Engineer: The target is a DUF2267 domain-containing protein from Sciscionella, or possibly one domain of it: MSSTRVSLPADRGMPAAEYIQYGRRGFPVRYDEIVDRVRAGGGPVNKVEAEALVQSVAAVLGQRLTGAQAGRLADHLPEELRRSLIEADQGQRFGAVEFLGRVAQREAMGRTGEQLRVHVRAVFGVLAEAVSTGEFEEVLDQLPADYEQLVSVAG

The starting minibinder is: FRFLRDGRYTARDHREDVREALRRNPDRRPMLDFLLSEVDEAGKDGPVSPEALRELRDALVSYLR

Modelled complex:
Amino acid sequence: MSSTRVSLPADRGMPAAEYIQYGRRGFPVRYDEIVDRVRAGGGPVNKVEAEALVQSVAAVLGQRLTGAQAGRLADHLPEELRRSLIEADQGQRFGAVEFLGRVAQREAMGRTGEQLRVHVRAVFGVLAEAVSTGEFEEVLDQLPADYEQLVSVAG
Amino acid sequence: FRFLRDGRYTARDHREDVREALRRNPDRRPMLDFLLSEVDEAGKDGPVSPEALRELRDALVSYLR
């Protein structure tokens, strides 16, 4: 008679032998963790400013992406960012300079273009890690080439 | 606005158009100040590239619609 291995209930800390994910969706990184990683990763150190930046970037990203792209990303993000992505007026076509200008207008912090690029790169870097399925990178690859300045470190 | 005319769009044209846009739309100052800083930054080490000028022109046109 073989003994039956019983899966543990609901705790996310499953042992290594059960590596195959039961929920392909996973659990989204929490909003406060995204904000903290942006603060640590080249974004504003001040928490209020970092939240304003993250929300502004998400909203403008939602404007730039199609509804399908935004929906795919939103499934991997906390509610505070999901709303910004989904409720935007989606499907607008614009380049990276206009993307930055829209972020500048929304956050209204008076940052230089170089500071804003550093900050937006920090947000994109954190979003790429948070969307661990690689879907954020796939979306970025579909954007015009001038968006590479928001993904690459060298400016 | 200079961006409406045929011909080359220069960094000087961009600065003039942004300043005019600021006079007409003071509520958009954060975005328009960004566009001014961008042309200055792009021209820091030499003439502004045609690609950079095209991006700046397109951004300004879009913001004014």
């Amino acid at each position: 008679m073989s003994s039956t291995r019983v899966s543990l209930p609901a705790d996310r800390g499953m042992p290594a032998a059960e590596y195959i994910q039961y929920g392909r969706r996973g659990f989204p990184v929490r909003y406060d963790e995204i904000v903290d990683r942006v603060r640590a990763g080249g974004g504003p150190v001040n928490k209020v400013e970092a939240e304003a930046l993250v929300q502004s970037v998400a909203a403008v990203l939602g404007q730039r992406l199609t509804g399908a792209q935004a929906g795919r990303l939103a499934d991997h993000l906390p509610e505070e960012l999901r709303r910004s992505l989904i409720e935007a007026d989606q499907g607008q076509r614009f380049g990276a300079v206009e993307f930055l200008g829209r972020v500048a207008q929304r956050e209204a912090m008076g940052r230089t273009g170089e500071q804003l690029r550093v900050h937006v790169r920090a947000v994109f870097g954190v979003l790429a890690e948070a969307v661990s399925t690689g879907e954020f990178e796939e979306v970025l690859d579909q954007l015009p080439a001038d968006y590479e300045q928001l993904v690459s470190v060298a400016g | 606005f200079r961006f409406l005319r045929d011909g080359r769009y220069t960094a000087r044209d961009h600065r003039e158009d942004v300043r005019e846009a600021l006079r007409r739309n003071p509520d958009r100052r954060p975005m328009l100040d960004f566009l001014l800083s961008e042309v200055d930054e792009a021209g820091k080490d030499g003439p502004v590239s045609p690609e950079a000028l095209r991006e700046l022109r397109d951004a300004l046109v879009s913001y004014l619609r």

Where do they meet?

Analyst: Mainly on the target's helical residues from Val97 to Gln105 and Gly113 to Arg117. Binder helix 2 lays Pro30, Met31 and Phe34 there, and Glu38 forms a salt bridge with target Arg117. Helix 3 adds Ala59, Ser62 and Tyr63. The binder has 65 residues, so higher numbers always belong to the target. Every structure and outcome here is a model's prediction, not a laboratory measurement.

Engineer: The starting design is our template, the best so far. What do p.Met31Asn and p.Ser62Trp do together?

Analyst: They are predicted to weaken binding sharply, leaving no reliable pose. Met31 lay against target Gly101 and Gln105, and Ser62 hydrogen-bonded to Glu98. Lost nonpolar surface or added bulk could be responsible.

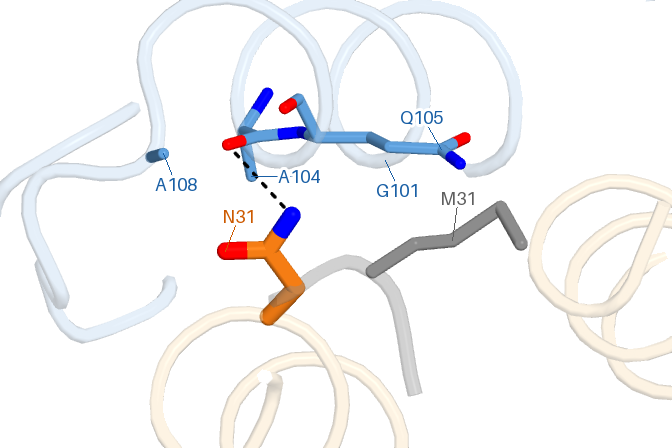
The p.Met31Asn swap near target Gly101, Ala104 and Gln105, with the old side chain gray, the new one orange and target residues blue. Throughout, dashed lines are the polar contacts of just the one model drawn; the discussion ignores those that don't recur across predictions.

Engineer: And p.Leu56Phe with p.Ser62Leu?

Analyst: Predicted binding is much weaker, and the binder cannot be placed confidently. Leu56 only grazed target Val97. Leucine cannot make Ser62's hydrogen bond to Glu98, though the larger Phe56 may also contribute.

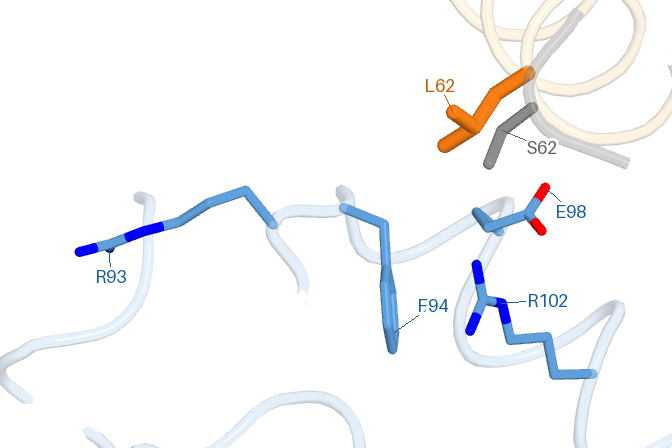
The p.Ser62Leu swap near target Arg93, Glu98 and Arg102.

Engineer: What about p.Glu55Asn with p.Ser62Gln?

Analyst: This variant is predicted to weaken binding. Asn55 removes a negative charge near target Asp146. Gln62 rests against Glu98 but hydrogen-bonds to the Arg93 backbone instead, perhaps a poor trade.

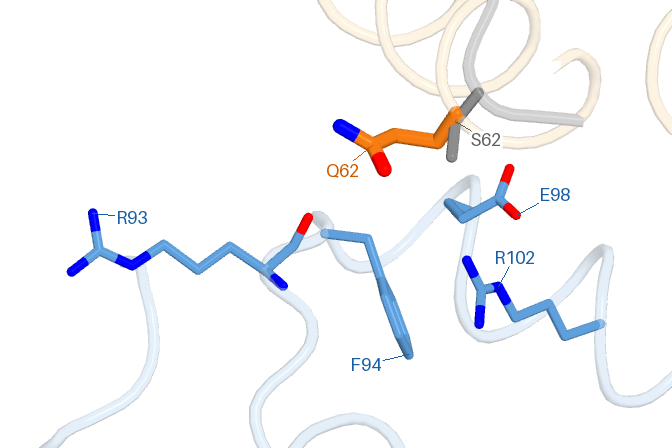
The p.Ser62Gln swap near target Arg93, Phe94 and Glu98.

Engineer: How do p.Met31Phe and p.Phe34Trp fare?

Analyst: They are predicted to strengthen binding, so this variant becomes the template. The pose shifts: Phe31 covers target Leu100, Gly101, Ala104, Gly113 and Leu116, much of Phe34's former patch, while Trp34 touches Val97, Leu100 and Gly113. Binder Asp27 loses its backbone hydrogen bond to Gln105. Two rings plausibly cover this nonpolar surface well.

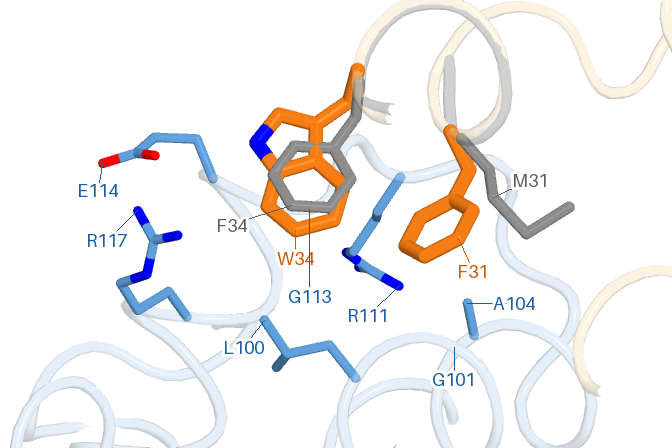
The p.Met31Phe and p.Phe34Trp swaps near target Leu100, Ala104 and Gly113, with the old binder laid onto the new pose.

Engineer: From there, p.Arg12Glu and p.Trp34Phe?

Analyst: The pair is predicted to strengthen binding further, and both swaps carry forward. The pose shifts again, with Phe34 adding target Gly101 and Leu116 as Phe31 leaves Leu100 and Ala104. Asp27 regains its bond to Gln105. The smaller ring may seat better, but position 12, despite having no steady target contact, cannot be ruled out.

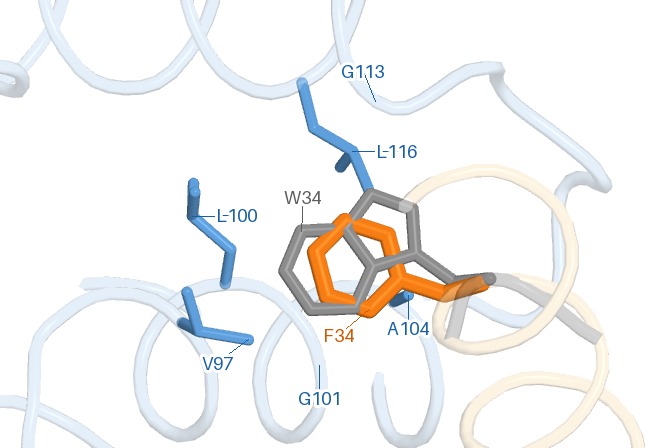
The p.Trp34Phe swap near target Val97, Leu100 and Leu116, with the old binder laid onto the new pose.

Engineer: What happens with p.Phe31Trp and p.Ala59Val?

Analyst: Binding is expected to weaken greatly. The template's Phe31 touches target Glu98, Gly101, Arg102 and Gln105, whereas Trp31 keeps only Gly101 and Gln105. Val59 meets Val97 and Glu98, as alanine did. Either larger side chain might spoil a close fit.

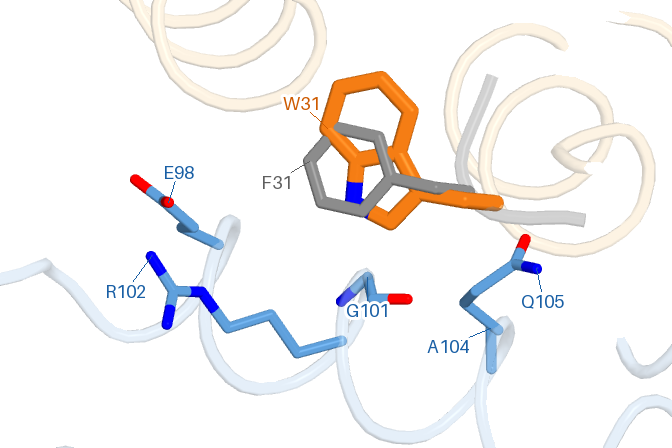
The p.Phe31Trp swap near target Glu98, Gly101, Arg102 and Gln105.

Engineer: And p.Glu38Met with p.Leu56Val?

Analyst: Predicted binding hardly changes, so the template stays. Met38 gives up the Arg117 salt bridge and settles on target Val97, which Phe34 and Val56 no longer reach. Binder Ser37 gains a hydrogen bond to the Gly113 backbone. The salt bridge looks replaceable here.

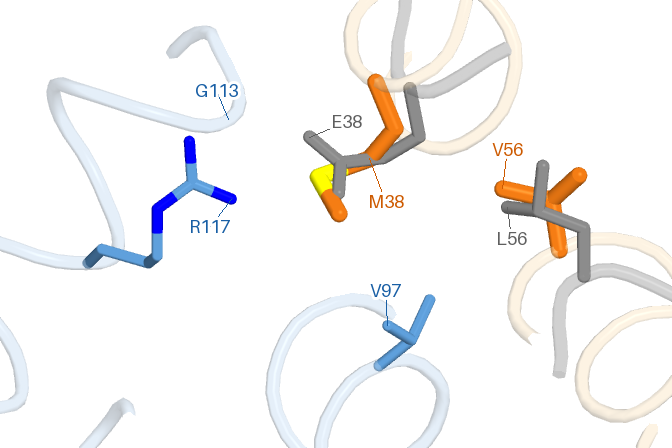
The p.Glu38Met and p.Leu56Val swaps near target Val97, Gly113 and Arg117.

Engineer: What does p.Phe34Glu do alone?

Analyst: It is predicted to weaken binding severely, with no trustworthy pose. Phe34 covered target Val97, Leu100, Gly101, Gly113 and Leu116. Burying a carboxylate there would probably cost its hydration and offer little in return.

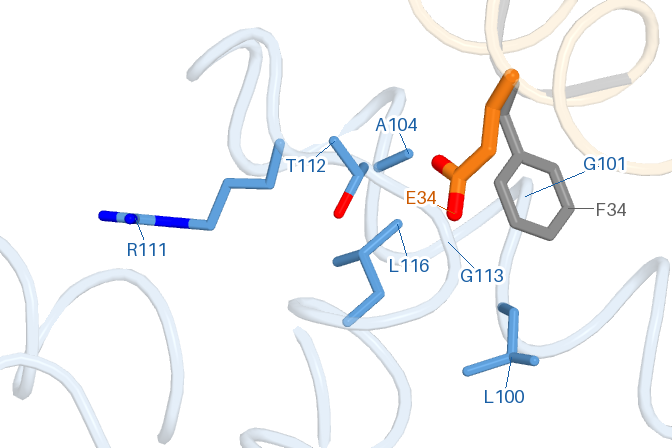
The p.Phe34Glu swap near target Leu100, Gly101 and Leu116, with the variant laid onto the earlier pose.

Engineer: How about p.Arg28Asp?

Analyst: It leaves predicted binding about level and is not kept. Both side chains merely brush target Gln105 from a binder loop, which may be why reversing the charge matters little.

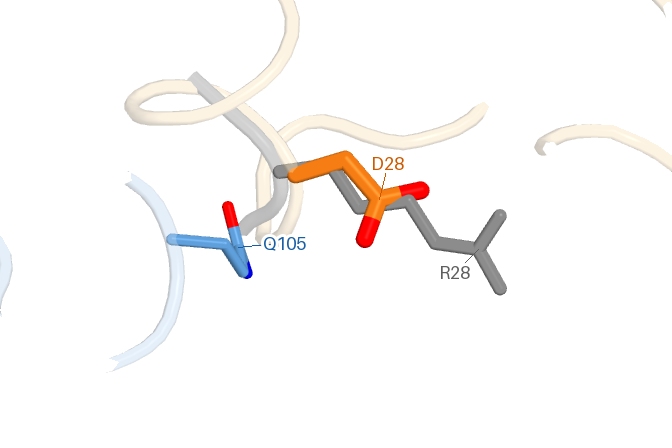
The p.Arg28Asp swap near target Gln105.

Engineer: And p.Ala59Glu?

Analyst: The prediction is far weaker binding and no dependable pose. Ala59 sits against target Val97 and Glu98, where glutamate would likely bring both crowding and charge repulsion.

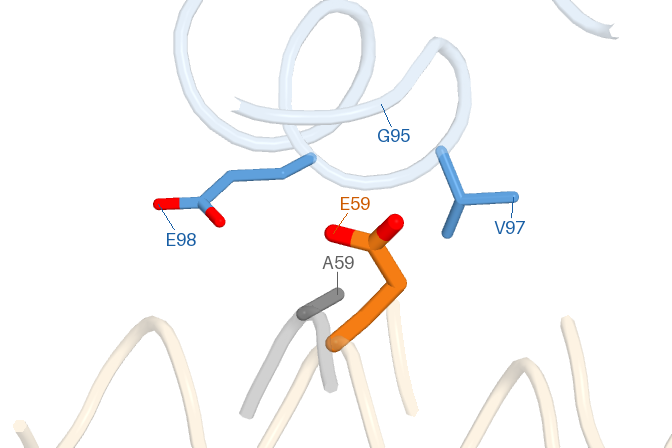
The p.Ala59Glu swap near target Gly95, Val97 and Glu98.

Engineer: What comes of p.His14Phe?

Analyst: It is predicted to strengthen binding and joins the template. Neither side chain at this helix 1 position steadily touches the target, although binder Tyr63 gains contact with Glu98. The contacts don't really explain the gain; an effect on the binder's own fold is possible.

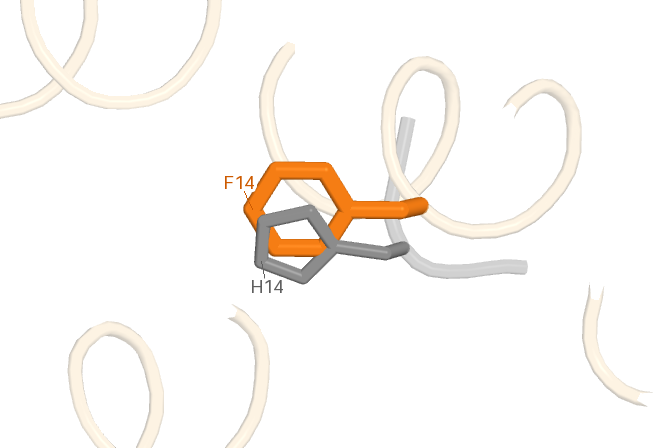
The p.His14Phe swap, with no target residue close enough to draw.

Engineer: What about p.Ala59Phe?

Analyst: Expected binding drops steeply. The ring still meets target Val97 and Glu98, but Phe31 loses Glu98 and Arg102, and Ser62 loses its hydrogen bond. The extra bulk seems to pry its neighbors off the target.

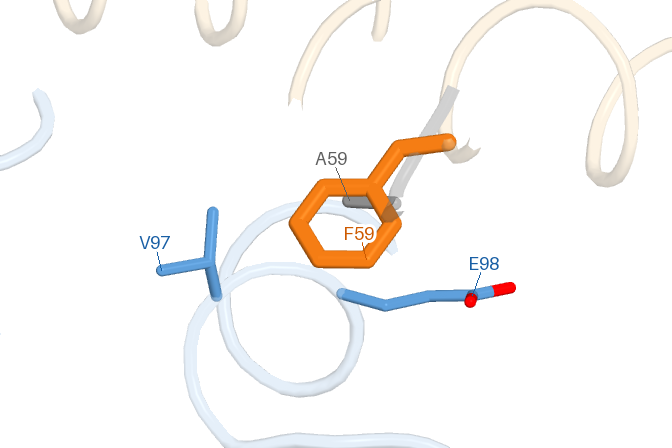
The p.Ala59Phe swap near target Val97 and Glu98.

Engineer: And p.Ser37Gln with p.Tyr63Asn?

Analyst: Together they are predicted to weaken binding substantially. Gln37 keeps serine's hydrogen bond to the target's Gly113 backbone. Tyr63 lay on Glu98 and Arg102, but Asn63 only skims Glu98, and Ala59 loses Val97. The missing ring is the likelier cause, though it isn't isolated.

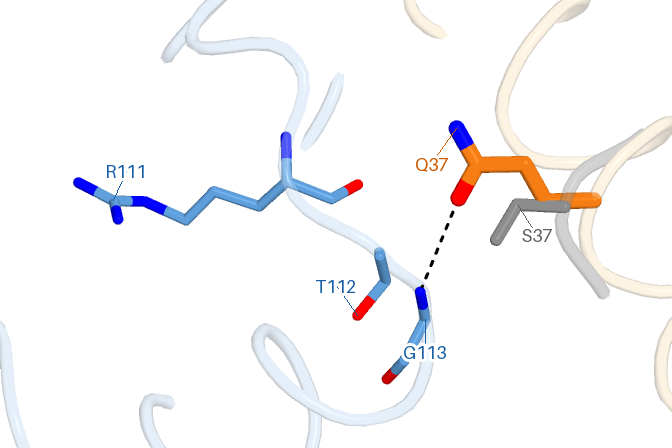
The p.Ser37Gln swap near target Arg111, Thr112 and Gly113.

Engineer: How does p.Phe31Asn with p.Tyr63Arg turn out?

Analyst: Much weaker binding is predicted, with the pose left uncertain. Both rings that rested on target Glu98 and Arg102 are gone. Arginine could pair with Glu98, but might equally be repelled by Arg102.

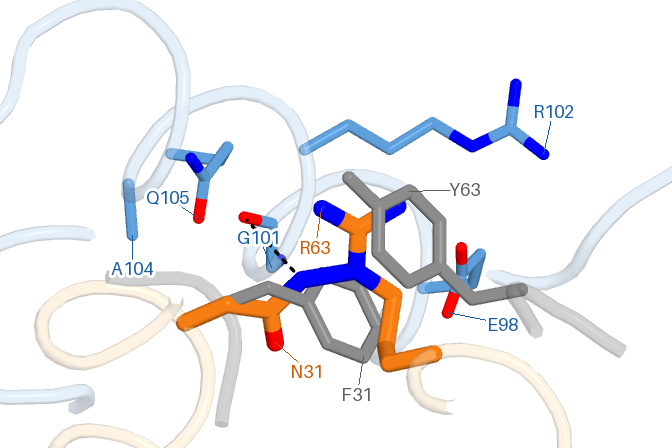
The p.Phe31Asn and p.Tyr63Arg swaps near target Glu98, Gly101 and Arg102.

Engineer: What of p.Glu41Ser with p.Ser62Asn?

Analyst: Predicted binding is essentially unchanged, and the template stands. Ser41 removes a like charge near target Glu114, without evident benefit. Asn62 preserves the hydrogen bond to Glu98, suggesting that a short donor is sufficient.

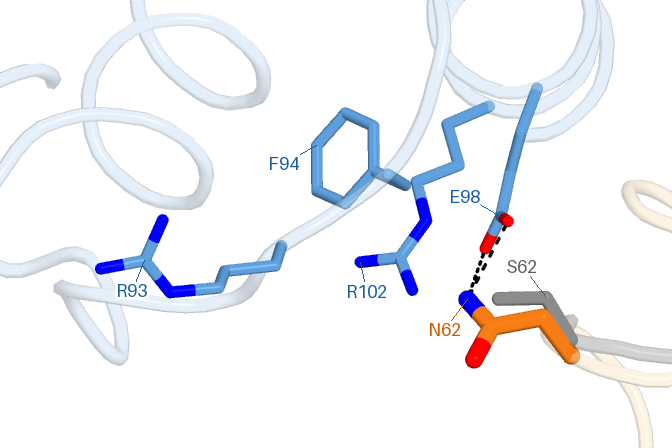
The p.Ser62Asn swap near target Arg93, Glu98 and Arg102.

Engineer: And p.Ala59Tyr?

Analyst: This swap is predicted to weaken binding greatly. Tyr59 touches target Val97 and Glu98, but, as with phenylalanine, Phe31 loses Glu98 and Arg102, and the Ser62 hydrogen bond breaks. Space again appears to be the limit.

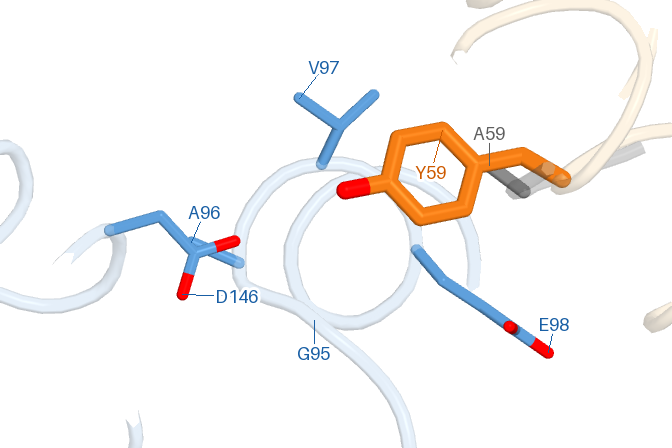
The p.Ala59Tyr swap near target Val97, Glu98 and Asp146.

Engineer: What does p.Phe34Tyr do?

Analyst: It makes little difference to predicted binding and is not adopted. Tyr34 loses target Val97 but retains Leu100, Gly101, Ala104, Gly113 and Leu116, while binder Glu41 gains a hydrogen bond to the Gly113 backbone. With the ring preserved, the hydroxyl seems tolerated.

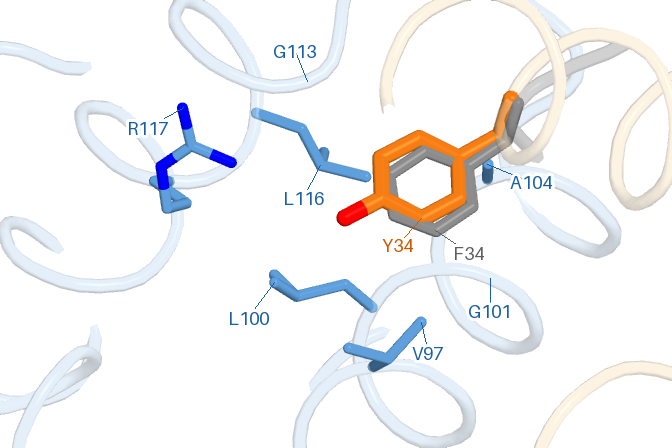
The p.Phe34Tyr swap near target Val97, Leu100 and Leu116.

Engineer: How about p.Arg28Lys with p.Glu55Met?

Analyst: Binding is expected to stay about the same, so neither swap is kept. Lys28 grazes target Gln105, as arginine did. Met55 rests on Val97 and Asp146, where glutamate only brushed Val97, but this added contact apparently counts for little.

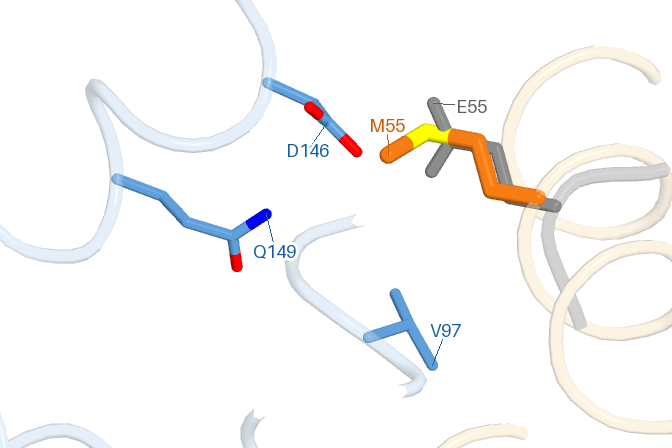
The p.Glu55Met swap near target Val97, Asp146 and Gln149.

Engineer: And p.Glu38Tyr with p.Tyr63Asn?

Analyst: They are predicted to weaken binding markedly. Tyr38 trades the Arg117 salt bridge for contact with target Val97 and a hydrogen bond to Gln149, while binder Glu41 takes over Arg117. Asn63 scarcely reaches Glu98 and Arg102, Phe31 loses both, and Ala59 loses Val97. Suspicion again falls on removing Tyr63, without proof.

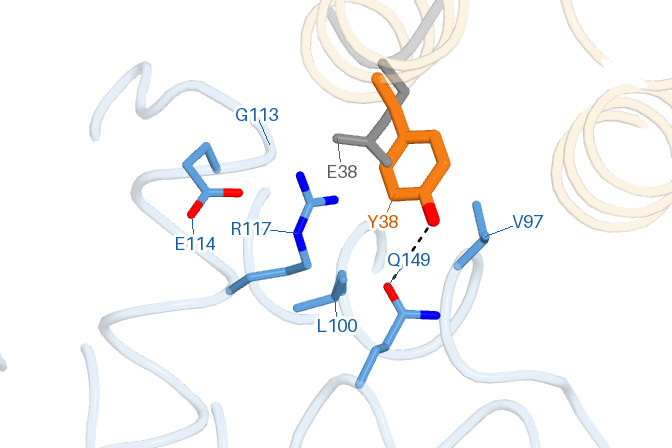
The p.Glu38Tyr swap near target Val97, Arg117 and Gln149.

Engineer: Which design is best overall?

Analyst: The template carrying p.Arg12Glu, p.His14Phe and p.Met31Phe. It has a confidently modelled interface and is predicted to bind far more strongly than the start: FRFLRDGRYTAEDFREDVREALRRNPDRRPFLDFLLSEVDEAGKDGPVSPEALRELRDALVSYLR

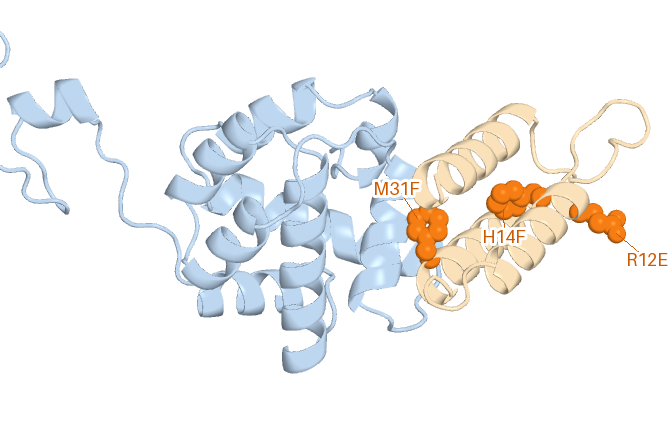
The final complex, with the target pale blue, the binder pale orange and side chains that differ from the start as orange spheres.

Engineer: So what does this target want from a binder?

Analyst: The predictions favor phenylalanine or tyrosine at binder position 34, over the nonpolar patch around target Leu100 and Leu116, and a small alanine at 59, against Val97 and Glu98. They also favor Phe31 and Tyr63 along Glu98 and Arg102, and a short hydrogen-bond donor, serine or asparagine, at 62 for Glu98, although those positions only changed in paired swaps. Phe14 helps without touching the target, while positions 28, 38, 41 and 55 look more forgiving. The predictions argue against an acidic residue at 34, bulk or negative charge at 59 and, more tentatively, losing the rings at 31 and 63 or the Glu98 hydrogen bond at 62.